# Changing a minibinder against the probable glycine cleavage system H protein

The target is the probable glycine cleavage system H protein.

Target sequence: MIEVGEYKVKEGLYYTKEHEWAQVLEDGTVLVGITDYAQKELGDIAYVELPEVGKEVKKGEVLCEVESVKAVSEVYAPVSGEVIEVNEELSDSPEKINEDPYGAWIAKIKPNNLEEELKELMDAEKYAEFLKSL

Starting binder sequence: SRILRETRAMVLARLRRRVKRFKKKLAKLRAEAAKNPKLLKDKKWLAKFWKVVRKFRKAMRKYRKAARKIYAVNRKKALAEQ

Predicted complex (target, then binder):
């Protein structure tokens, strides 16, 4: 775990500048969530509008929304593909994102252009450097 | 059958409208806090906000359950047409 001030960055993940993380699983599917930085900036999460299973997204399109008491944040798809699973626990327990942002995955995507799109994402070290620049 | 499919569509539409109504209420509450940030520390306002959140979460859960049933039907139909 890399630390940048109060913010934690988990190693082995890919990151966007919009503060999403992507975990590439052994079966080639991708888990998506928001970073420790994002959840701290949002504060207490009120709800997650989980995407529908079967939704197709392109990298950079809105995957879903996360809302706190004070703010609304879009979650952008880090990779293109089809949403094949969502973390239904977040419907009733969205505070899991505040408690463990890197364990509280939101959606699982079956990617369709993974190899090329991963080249555009940051690894943990680059994302930590990006956070220092904010 | 067709009757069961129409019932699912009617339920889904009603649930979608309810979800939209609560989402609009939450947007109005957030707009109030944007104009008056002290509301974010006001116990009565917070209680109202979280009450609407709980109703929204319940509405979303019902909507998502209904939507999953329709998705399952459509997937089964698509597989049968292969």
């Amino acid at each position: 775990m890399i630390e940048v001030g109060e913010y934690k960055v988990k190693e082995g993940l890919y990151y966007t500048k919009e503060h999403e993380w992507a975990q590439v699983l052994e079966d080639g599917t991708v888990l998506v969530g928001i970073t420790d930085y994002a959840q701290k900036e949002l504060g207490d999460i009120a709800y997650v509008e989980l995407p529908e299973v079967g939704k197709e997204v392109k990298k950079g399109e809105v995957l879903c929304e996360v809302e706190s008491v004070k703010a609304v944040s879009e979650v952008y798809a880090p990779v293109s593909g089809e949403v094949i699973e969502v973390n239904e626990e977040l419907s009733d327990s969205p505070e899991k994102i505040n408690e463990d942002p890197y364990g509280a995955w939101i959606a699982k995507i079956k990617p369709n252009n993974l190899e090329e799109e991963l080249k555009e994402l940051m690894d943990a070290e680059k994302y930590a450097e990006f956070l220092k620049s904010l | 059958s067709r009757i069961l499919r129409e019932t699912r569509a009617m339920v889904l539409a009603r649930l979608r409208r309810r979800v939209k109504r609560f989402k609009k209420k939450l947007a109005k509450l957030r707009a109030e806090a944007a104009k008056n940030p002290k509301l974010l520390k006001d116990k009565k306002w917070l209680a109202k906000f979280w009450k609407v959140v709980r109703k929204f979460r319940k509405a979303m859960r019902k909507y998502r359950k209904a939507a999953r049933k329709i998705y399952a039907v459509n997937r089964k139909k698509a597989l049968a047409e292969q």

Nothing here is measured in a lab: all structures and outcomes are computed predictions.

## Design 1: Arg30→Glu and Tyr71→Phe

In the starting binder, the first parent, Arg30 forms a salt bridge with target Glu67 and touches target Val72. Binder Tyr71 rests on target Val53 and Gly54. What follows from reversing a charge and removing a hydroxyl?

Result: The pair is predicted to be damaging, and the parent stays. The model cannot place this binder with confidence. Repulsion from target Glu67 is a plausible cause, though neither change is tested alone.

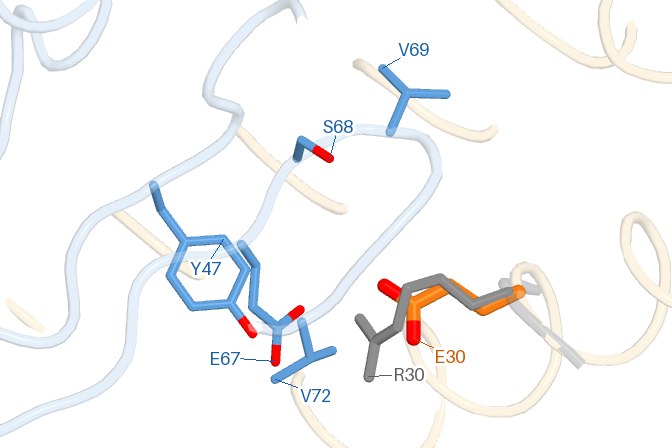
Arg30→Glu, laid onto the parent's pose near target Glu67 and Val72, with the old side chain gray, the new one orange and target residues blue. These views use one predicted model apiece and draw its polar contacts as dashes; the discussion ignores those that don't recur across predictions.

## Design 2: Arg30→His and Arg64→Lys

Binder Arg30 pairs with target Glu67, while binder Arg64 pairs with target Glu88 and hydrogen-bonds to the target backbone at Leu50 and Pro51. Can histidine and lysine stand in?

Result: These changes are predicted to be tolerated, but bring no gain and are not kept. His30 touches target Glu67 and Ala71 and hydrogen-bonds to the backbone of target Ser68, perhaps offsetting the lost salt bridge. Lys64 only grazes target Leu50, and binder Tyr63 and Tyr71 lose their contacts, suggesting that this end of the interface contributes little.

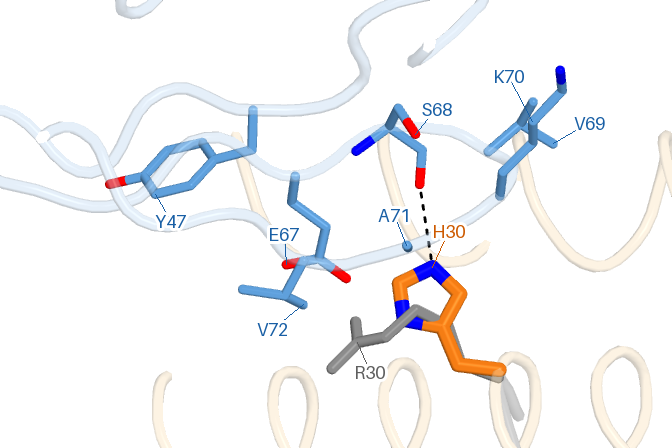
Arg30→His beside target Glu67, Ser68 and Ala71.

## Design 3: Arg30→Tyr and Tyr63→Phe

Binder Arg30 meets target Glu67 and Val72, and binder Tyr63 hydrogen-bonds to target Glu52. How does the binder fare with an aromatic ring at 30 and no hydroxyl at 63?

Result: By the model, it is less likely to bind, so the parent is retained. No reliable arrangement emerges. Each change removes a polar interaction with a target glutamate, and either loss could matter.

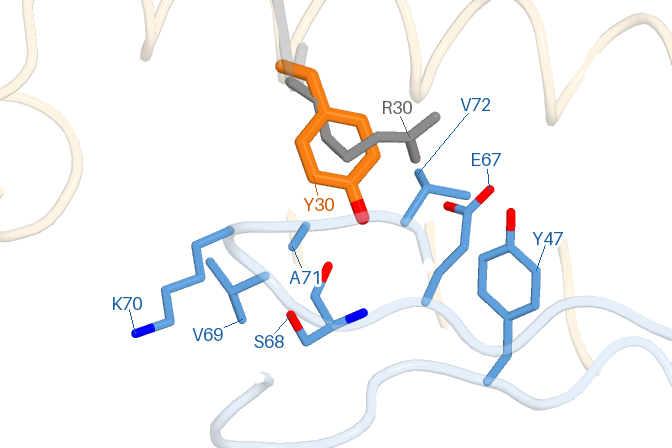
Arg30→Tyr, laid onto the parent's pose near target Glu67, Ser68 and Val72.

## Design 4: Glu32→Ala

Glu32, in the binder's first helix, has no steady contact with the target. Does trimming it to alanine matter?

Result: The change is predicted to be neutral and is not carried forward. Ala32 makes no lasting contact either, so the interface probably has little use for this side chain.

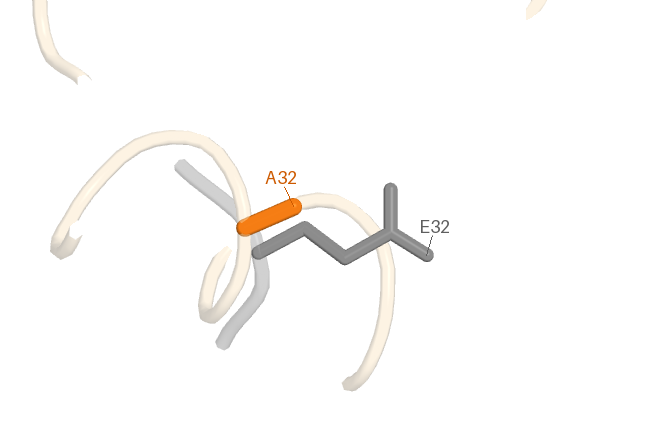
Glu32→Ala, with no target residue close enough to draw.

## Design 5: Arg30→Leu and Arg64→Met

These binder arginines form salt bridges with target Glu67 and Glu88, respectively, and also lie against target Val72 and Leu50. What happens when both become hydrophobic?

Result: A weaker binder is expected, and the parent stands. The model finds no convincing placement. Leucine and methionine can pack but cannot donate side-chain hydrogen bonds, which may make them poor partners for this acidic surface.

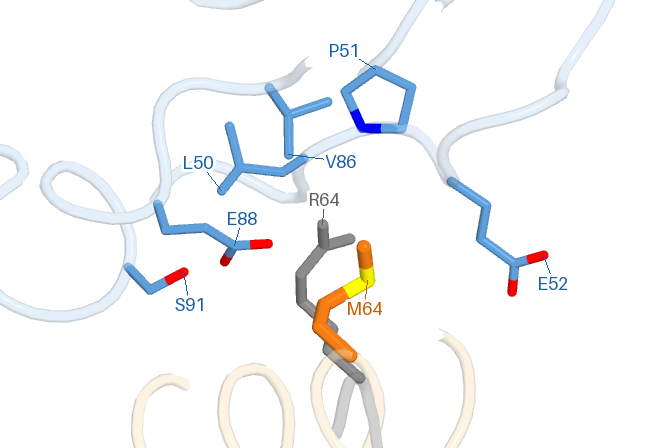
Arg64→Met, laid onto the parent's pose near target Leu50, Pro51 and Glu88.

## Design 6: Phe49→Arg and Phe56→Ile

On the binder's third helix, Phe49 covers target Ala46 and Val69, and Phe56 leans on target Tyr47. How do arginine and isoleucine compare with these rings?

Result: The design is inferior by the score and is dropped. Its position on the target is uncertain. A charge on a nonpolar patch is probably costly, and isoleucine may fit target Tyr47 less well, but the two effects cannot be separated.

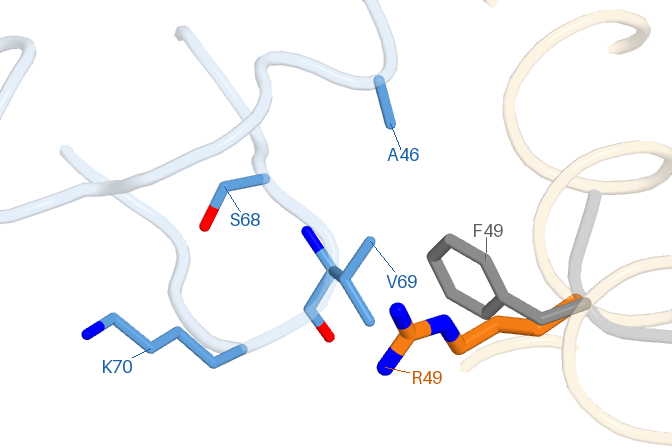
Phe49→Arg, laid onto the parent's pose near target Ala46 and Val69.

## Design 7: Arg30→Glu and Phe49→Gln

Binder Arg30 pairs with target Glu67, and binder Phe49 sits on target Ala46 and Val69. What do an acid and an amide do in their places?

Result: Together they are predicted to be deleterious, leaving the parent in place. No trustworthy complex is modelled. The likely problems are like charges meeting at target Glu67 and a polar group facing a hydrophobic patch.

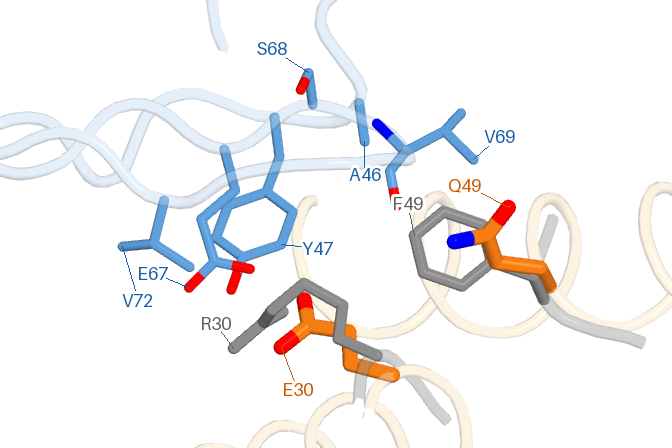
Arg30→Glu and Phe49→Gln, laid onto the parent's pose near target Ala46, Glu67 and Val69.

## Design 8: Ala9→Lys and Leu12→Gly

Neither Ala9 nor Leu12, early in the binder's first helix, touches the target steadily. What comes of placing lysine and glycine here?

Result: The pair is predicted to be highly advantageous, and this design becomes the parent. Neither new residue makes a steady contact. Binder Leu4 now meets target Glu52, Gly54 and Lys55, while binder Lys23 and Tyr63 lose their links to target Glu65 and Glu52, respectively. These contacts do not clearly explain the gain; added positive charge or a more flexible helix might contribute.

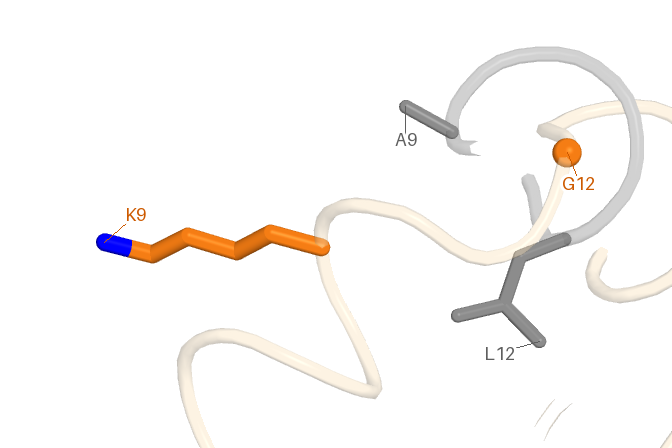
Ala9→Lys and Leu12→Gly, with the old binder laid onto the new pose and no target residue near enough to draw.

## Design 9: Ala59→Ser

Ala59 lies in the binder's third helix without a steady target partner. Does adding a hydroxyl make a difference?

Result: This design is more likely to bind, by the model, and is the new parent. Ser59 has no steady partner either. Elsewhere, binder Val19 and Phe22 settle on target Tyr47, binder Lys23 regains target Glu65, and binder Leu4 loses its contacts. The benefit seems indirect, perhaps through the seating of the first helix.

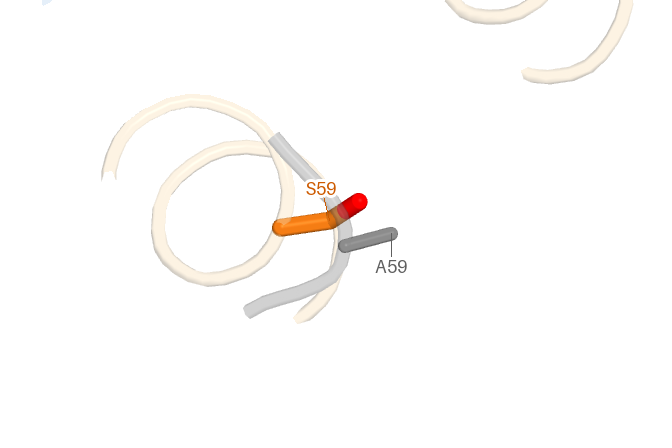
Ala59→Ser, with the old binder laid onto the new pose and no target residue within drawing range.

## Design 10: Lys23→Glu and Leu46→Ile

Binder Lys23 forms salt bridges with target Glu49 and Glu65 and touches target Glu67. Binder Leu46 just brushes target Val69. What is the effect of reversing the first residue's charge and reshaping the second?

Result: A much weaker binder is expected, and both changes are discarded. The binder docks differently, with neither new residue in steady contact. A glutamate facing three target glutamates is the likelier cause, though Ile46 may contribute.

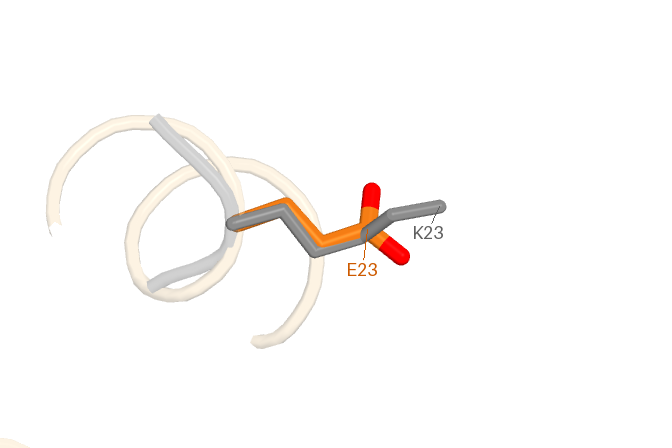
Lys23→Glu, with the old binder laid onto the new pose and no target residue close enough to show.

## Design 11: Val53→Phe

Val53, in the binder's third helix, sits against target Ala46. How does a larger hydrophobic side chain do here?

Result: This single change is predicted to be severely damaging, so Val53 stays. Phe53 reaches target Ala46 and Tyr47, but the binder shifts. Its Val19 and Phe22 leave target Tyr47 and its Lys23 loses target Glu65, while its Leu4 and Arg8 gain contacts around target Glu52. The ring probably overfills a snug space and displaces the first helix.

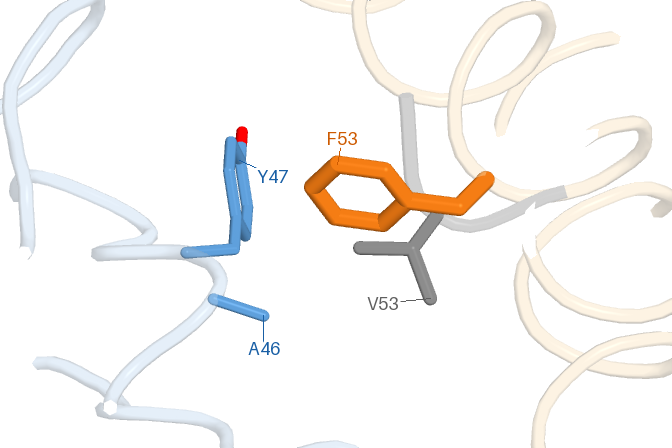
Val53→Phe beside target Ala46 and Tyr47, with the old binder laid onto the new pose.

## Design 12: Lys23→Met and Arg61→Val

Binder Lys23 bridges target Glu49 and Glu65, and binder Arg61 pairs with target Asp92. Can nonpolar side chains serve at these sites?

Result: By the score, the design is far inferior to the parent, which is kept. Met23 still touches target Glu67 but forms no salt bridges, Val61 has no steady contact, and binder Trp45 leaves target Val69. Packing apparently cannot replace the charge pairs, though each site's share is unknown.

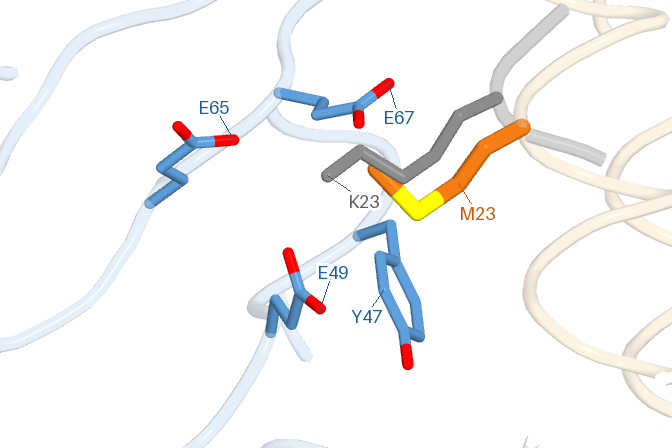
Lys23→Met among target Tyr47, Glu49, Glu65 and Glu67.

## Design 13: Lys23→Met and Arg30→Lys

Binder Lys23 pairs with target Glu49 and Glu65. In this parent, binder Arg30 pairs with target Glu67, hydrogen-bonds to the backbone of target Ser68 and lies along target Val69, Lys70 and Ala71. What if position 23 loses its charge while 30 keeps one?

Result: The model makes binding far less likely, and the parent remains. The binder sits differently, with neither residue engaged. Lysine lacks arginine's broad hydrogen-bonding group, but the lost charge at 23 might alone account for the outcome.

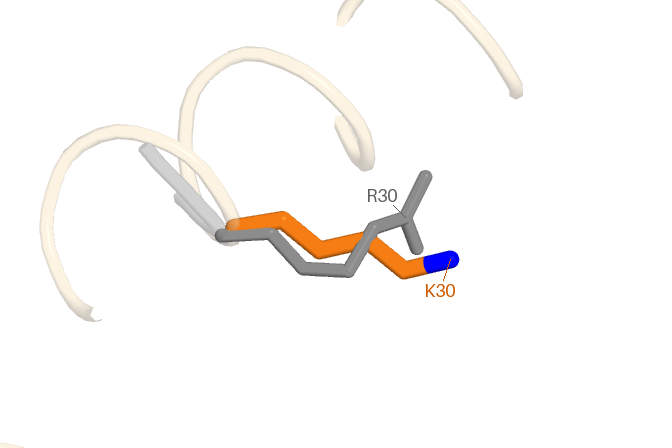
Arg30→Lys, with the old binder laid onto the new pose and no target residue near enough to show.

## Design 14: Leu15→Lys and Tyr63→Phe

Neither Leu15 in the binder's first helix nor Tyr63 in its third holds a steady target contact in this parent. What do an added charge and a removed hydroxyl bring?

Result: The changes are predicted to be beneficial, and both pass into the new parent. Lys15 forms a salt bridge with target Glu52, while Phe63 stays unengaged. That bridge is the likeliest explanation, although Lys15 is not tested alone.

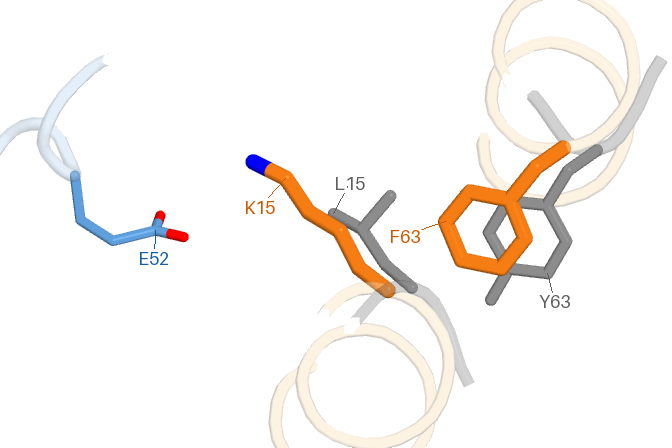
Leu15→Lys and Tyr63→Phe, shown with target Glu52.

## Design 15: Leu26→Asn and Arg30→Asn

Binder Leu26 lightly touches target Glu67. Binder Arg30 pairs with that glutamate and contacts the target from Ser68 to Ala71. How do two short amides compare?

Result: They are predicted to be strongly deleterious and are not adopted. The binder takes another position, where neither asparagine holds a contact. Asparagine is uncharged and may be too short to do Arg30's job; its low helix propensity could also hurt at both sites.

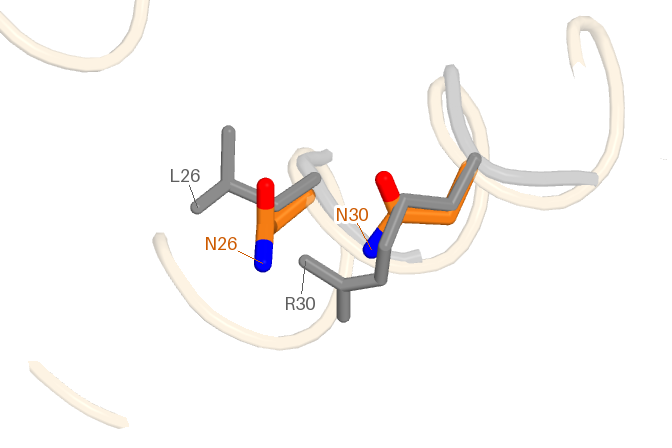
Leu26→Asn and Arg30→Asn, with the old binder laid onto the new pose and no target residue close enough to draw.

## Design 16: Arg30→Tyr and Lys41→Thr

Binder Arg30 lies along the target from Glu67 to Ala71, whereas Lys41, in the binder's second helix, has no steady partner. What happens with tyrosine and threonine here?

Result: This is expected to be a far weaker binder, so the parent is unchanged. The docking differs, and neither new residue engages the target. Design 3 shares Tyr30, which casts suspicion on that change without isolating it.

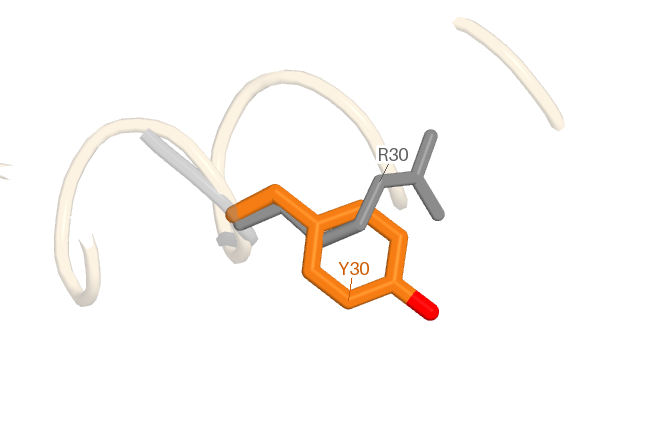
Arg30→Tyr, with the old binder laid onto the new pose and no target residue within drawing range.

## Design 17: Val19→Tyr and Arg57→Phe

Binder Val19 touches target Tyr47. Binder Arg57 hydrogen-bonds to the backbone of target Ala46 and rests on target Pro94. What do aromatic rings do at these positions?

Result: The design is inferior by the score and is set aside. Tyr19 touches target Tyr47 and Glu49 and hydrogen-bonds to target Glu65 and Glu67. Phe57 meets target Tyr47, Asp92 and Pro94, and binder Arg16 pairs with target Glu52. However, the hydrogen bond to target Ala46 disappears, as does binder Lys23's bridge to target Glu49. Such losses may outweigh the new contacts.

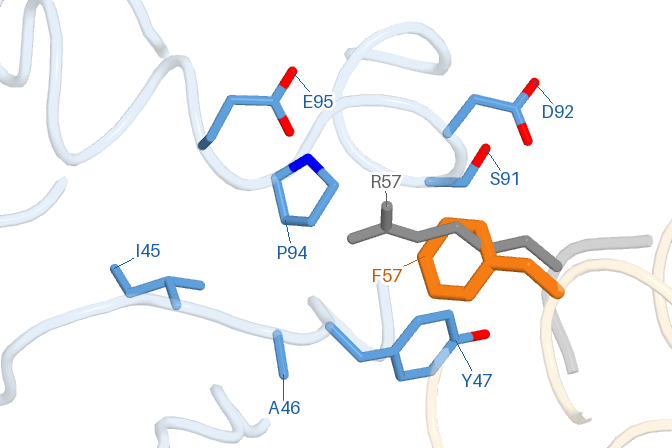
Arg57→Phe near target Ala46, Tyr47, Asp92 and Pro94.

## Design 18: Lys23→Gln and Phe56→Leu

Binder Lys23 bridges target Glu49 and Glu65, and binder Phe56 lies against target Tyr47. Is it enough to keep one polar and the other hydrophobic?

Result: Binding is much less likely, by the model, and the parent is retained. Gln23 offers only a hydrogen bond to target Glu49. Leu56 still touches target Tyr47, but binder Val19 and Phe22 let go of it, while binder Leu4 and Arg8 reach target Glu52. The charge, the ring or both probably help seat the first helix.

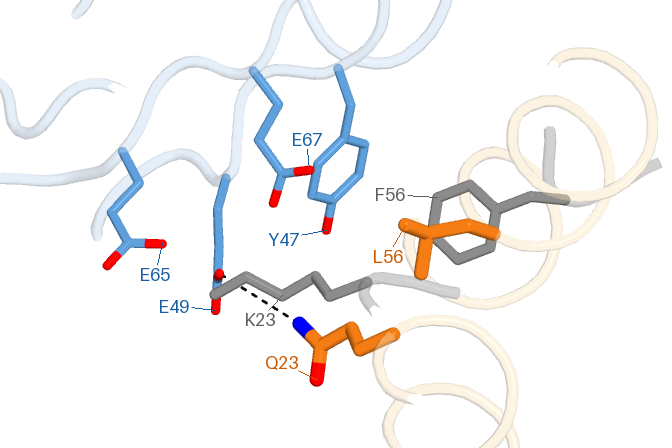
Lys23→Gln and Phe56→Leu beside target Tyr47, Glu49, Glu65 and Glu67.

## The final design: Ala9→Lys, Leu12→Gly, Leu15→Lys, Ala59→Ser and Tyr63→Phe

Design 14, which inherits the changes of designs 8 and 9, is the best overall. Its interface is modelled with confidence, and it is expected to be a far stronger binder than the starting design.

Final binder sequence: SRILRETRKMVGARKRRRVKRFKKKLAKLRAEAAKNPKLLKDKKWLAKFWKVVRKFRKSMRKFRKAARKIYAVNRKKALAEQ

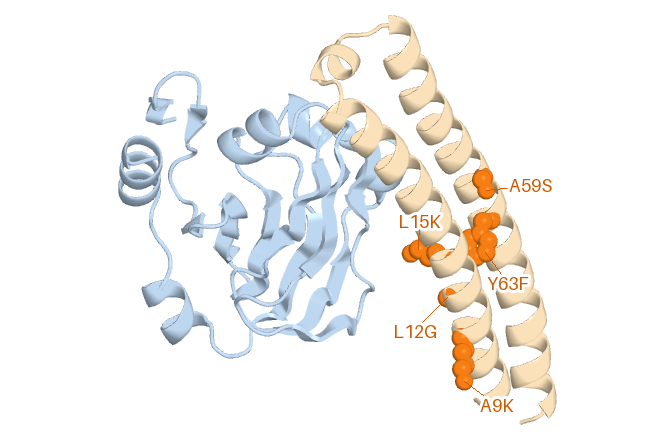
The whole final complex, with the target pale blue, the binder pale orange and side chains that differ from the start as orange spheres.

## What this target wants from a binder

The predictions favor positive side chains facing the target's acids: binder Lys15 at target Glu52, Lys23 at target Glu49 and Glu65, Arg30 at target Glu67, and Arg61 and Arg64 at target Asp92. Every design that replaces Lys23 fares much worse, though each carries a second change. At binder position 30, only histidine appears in a tolerated replacement, and like the final arginine it hydrogen-bonds to the backbone of target Ser68.

They also favor closely fitted hydrophobic packing. Binder Val19, Phe22 and Phe56 gather around target Tyr47, while binder Trp45, Phe49, Trp50 and a compact Val53 cover the patch formed by target Ala46 and Val69. Beside them, binder Arg57 supplies a hydrogen bond to the target backbone. Positions without direct contact deserve attention too, as the binder's Lys9 and Gly12 pair and its Ser59 show.

The predictions argue against acidic or nonpolar residues at binder positions 23 and 30, polar or charged ones at 49, a bulky ring at 53, and extra contacts gained at the expense of established salt bridges and backbone hydrogen bonds.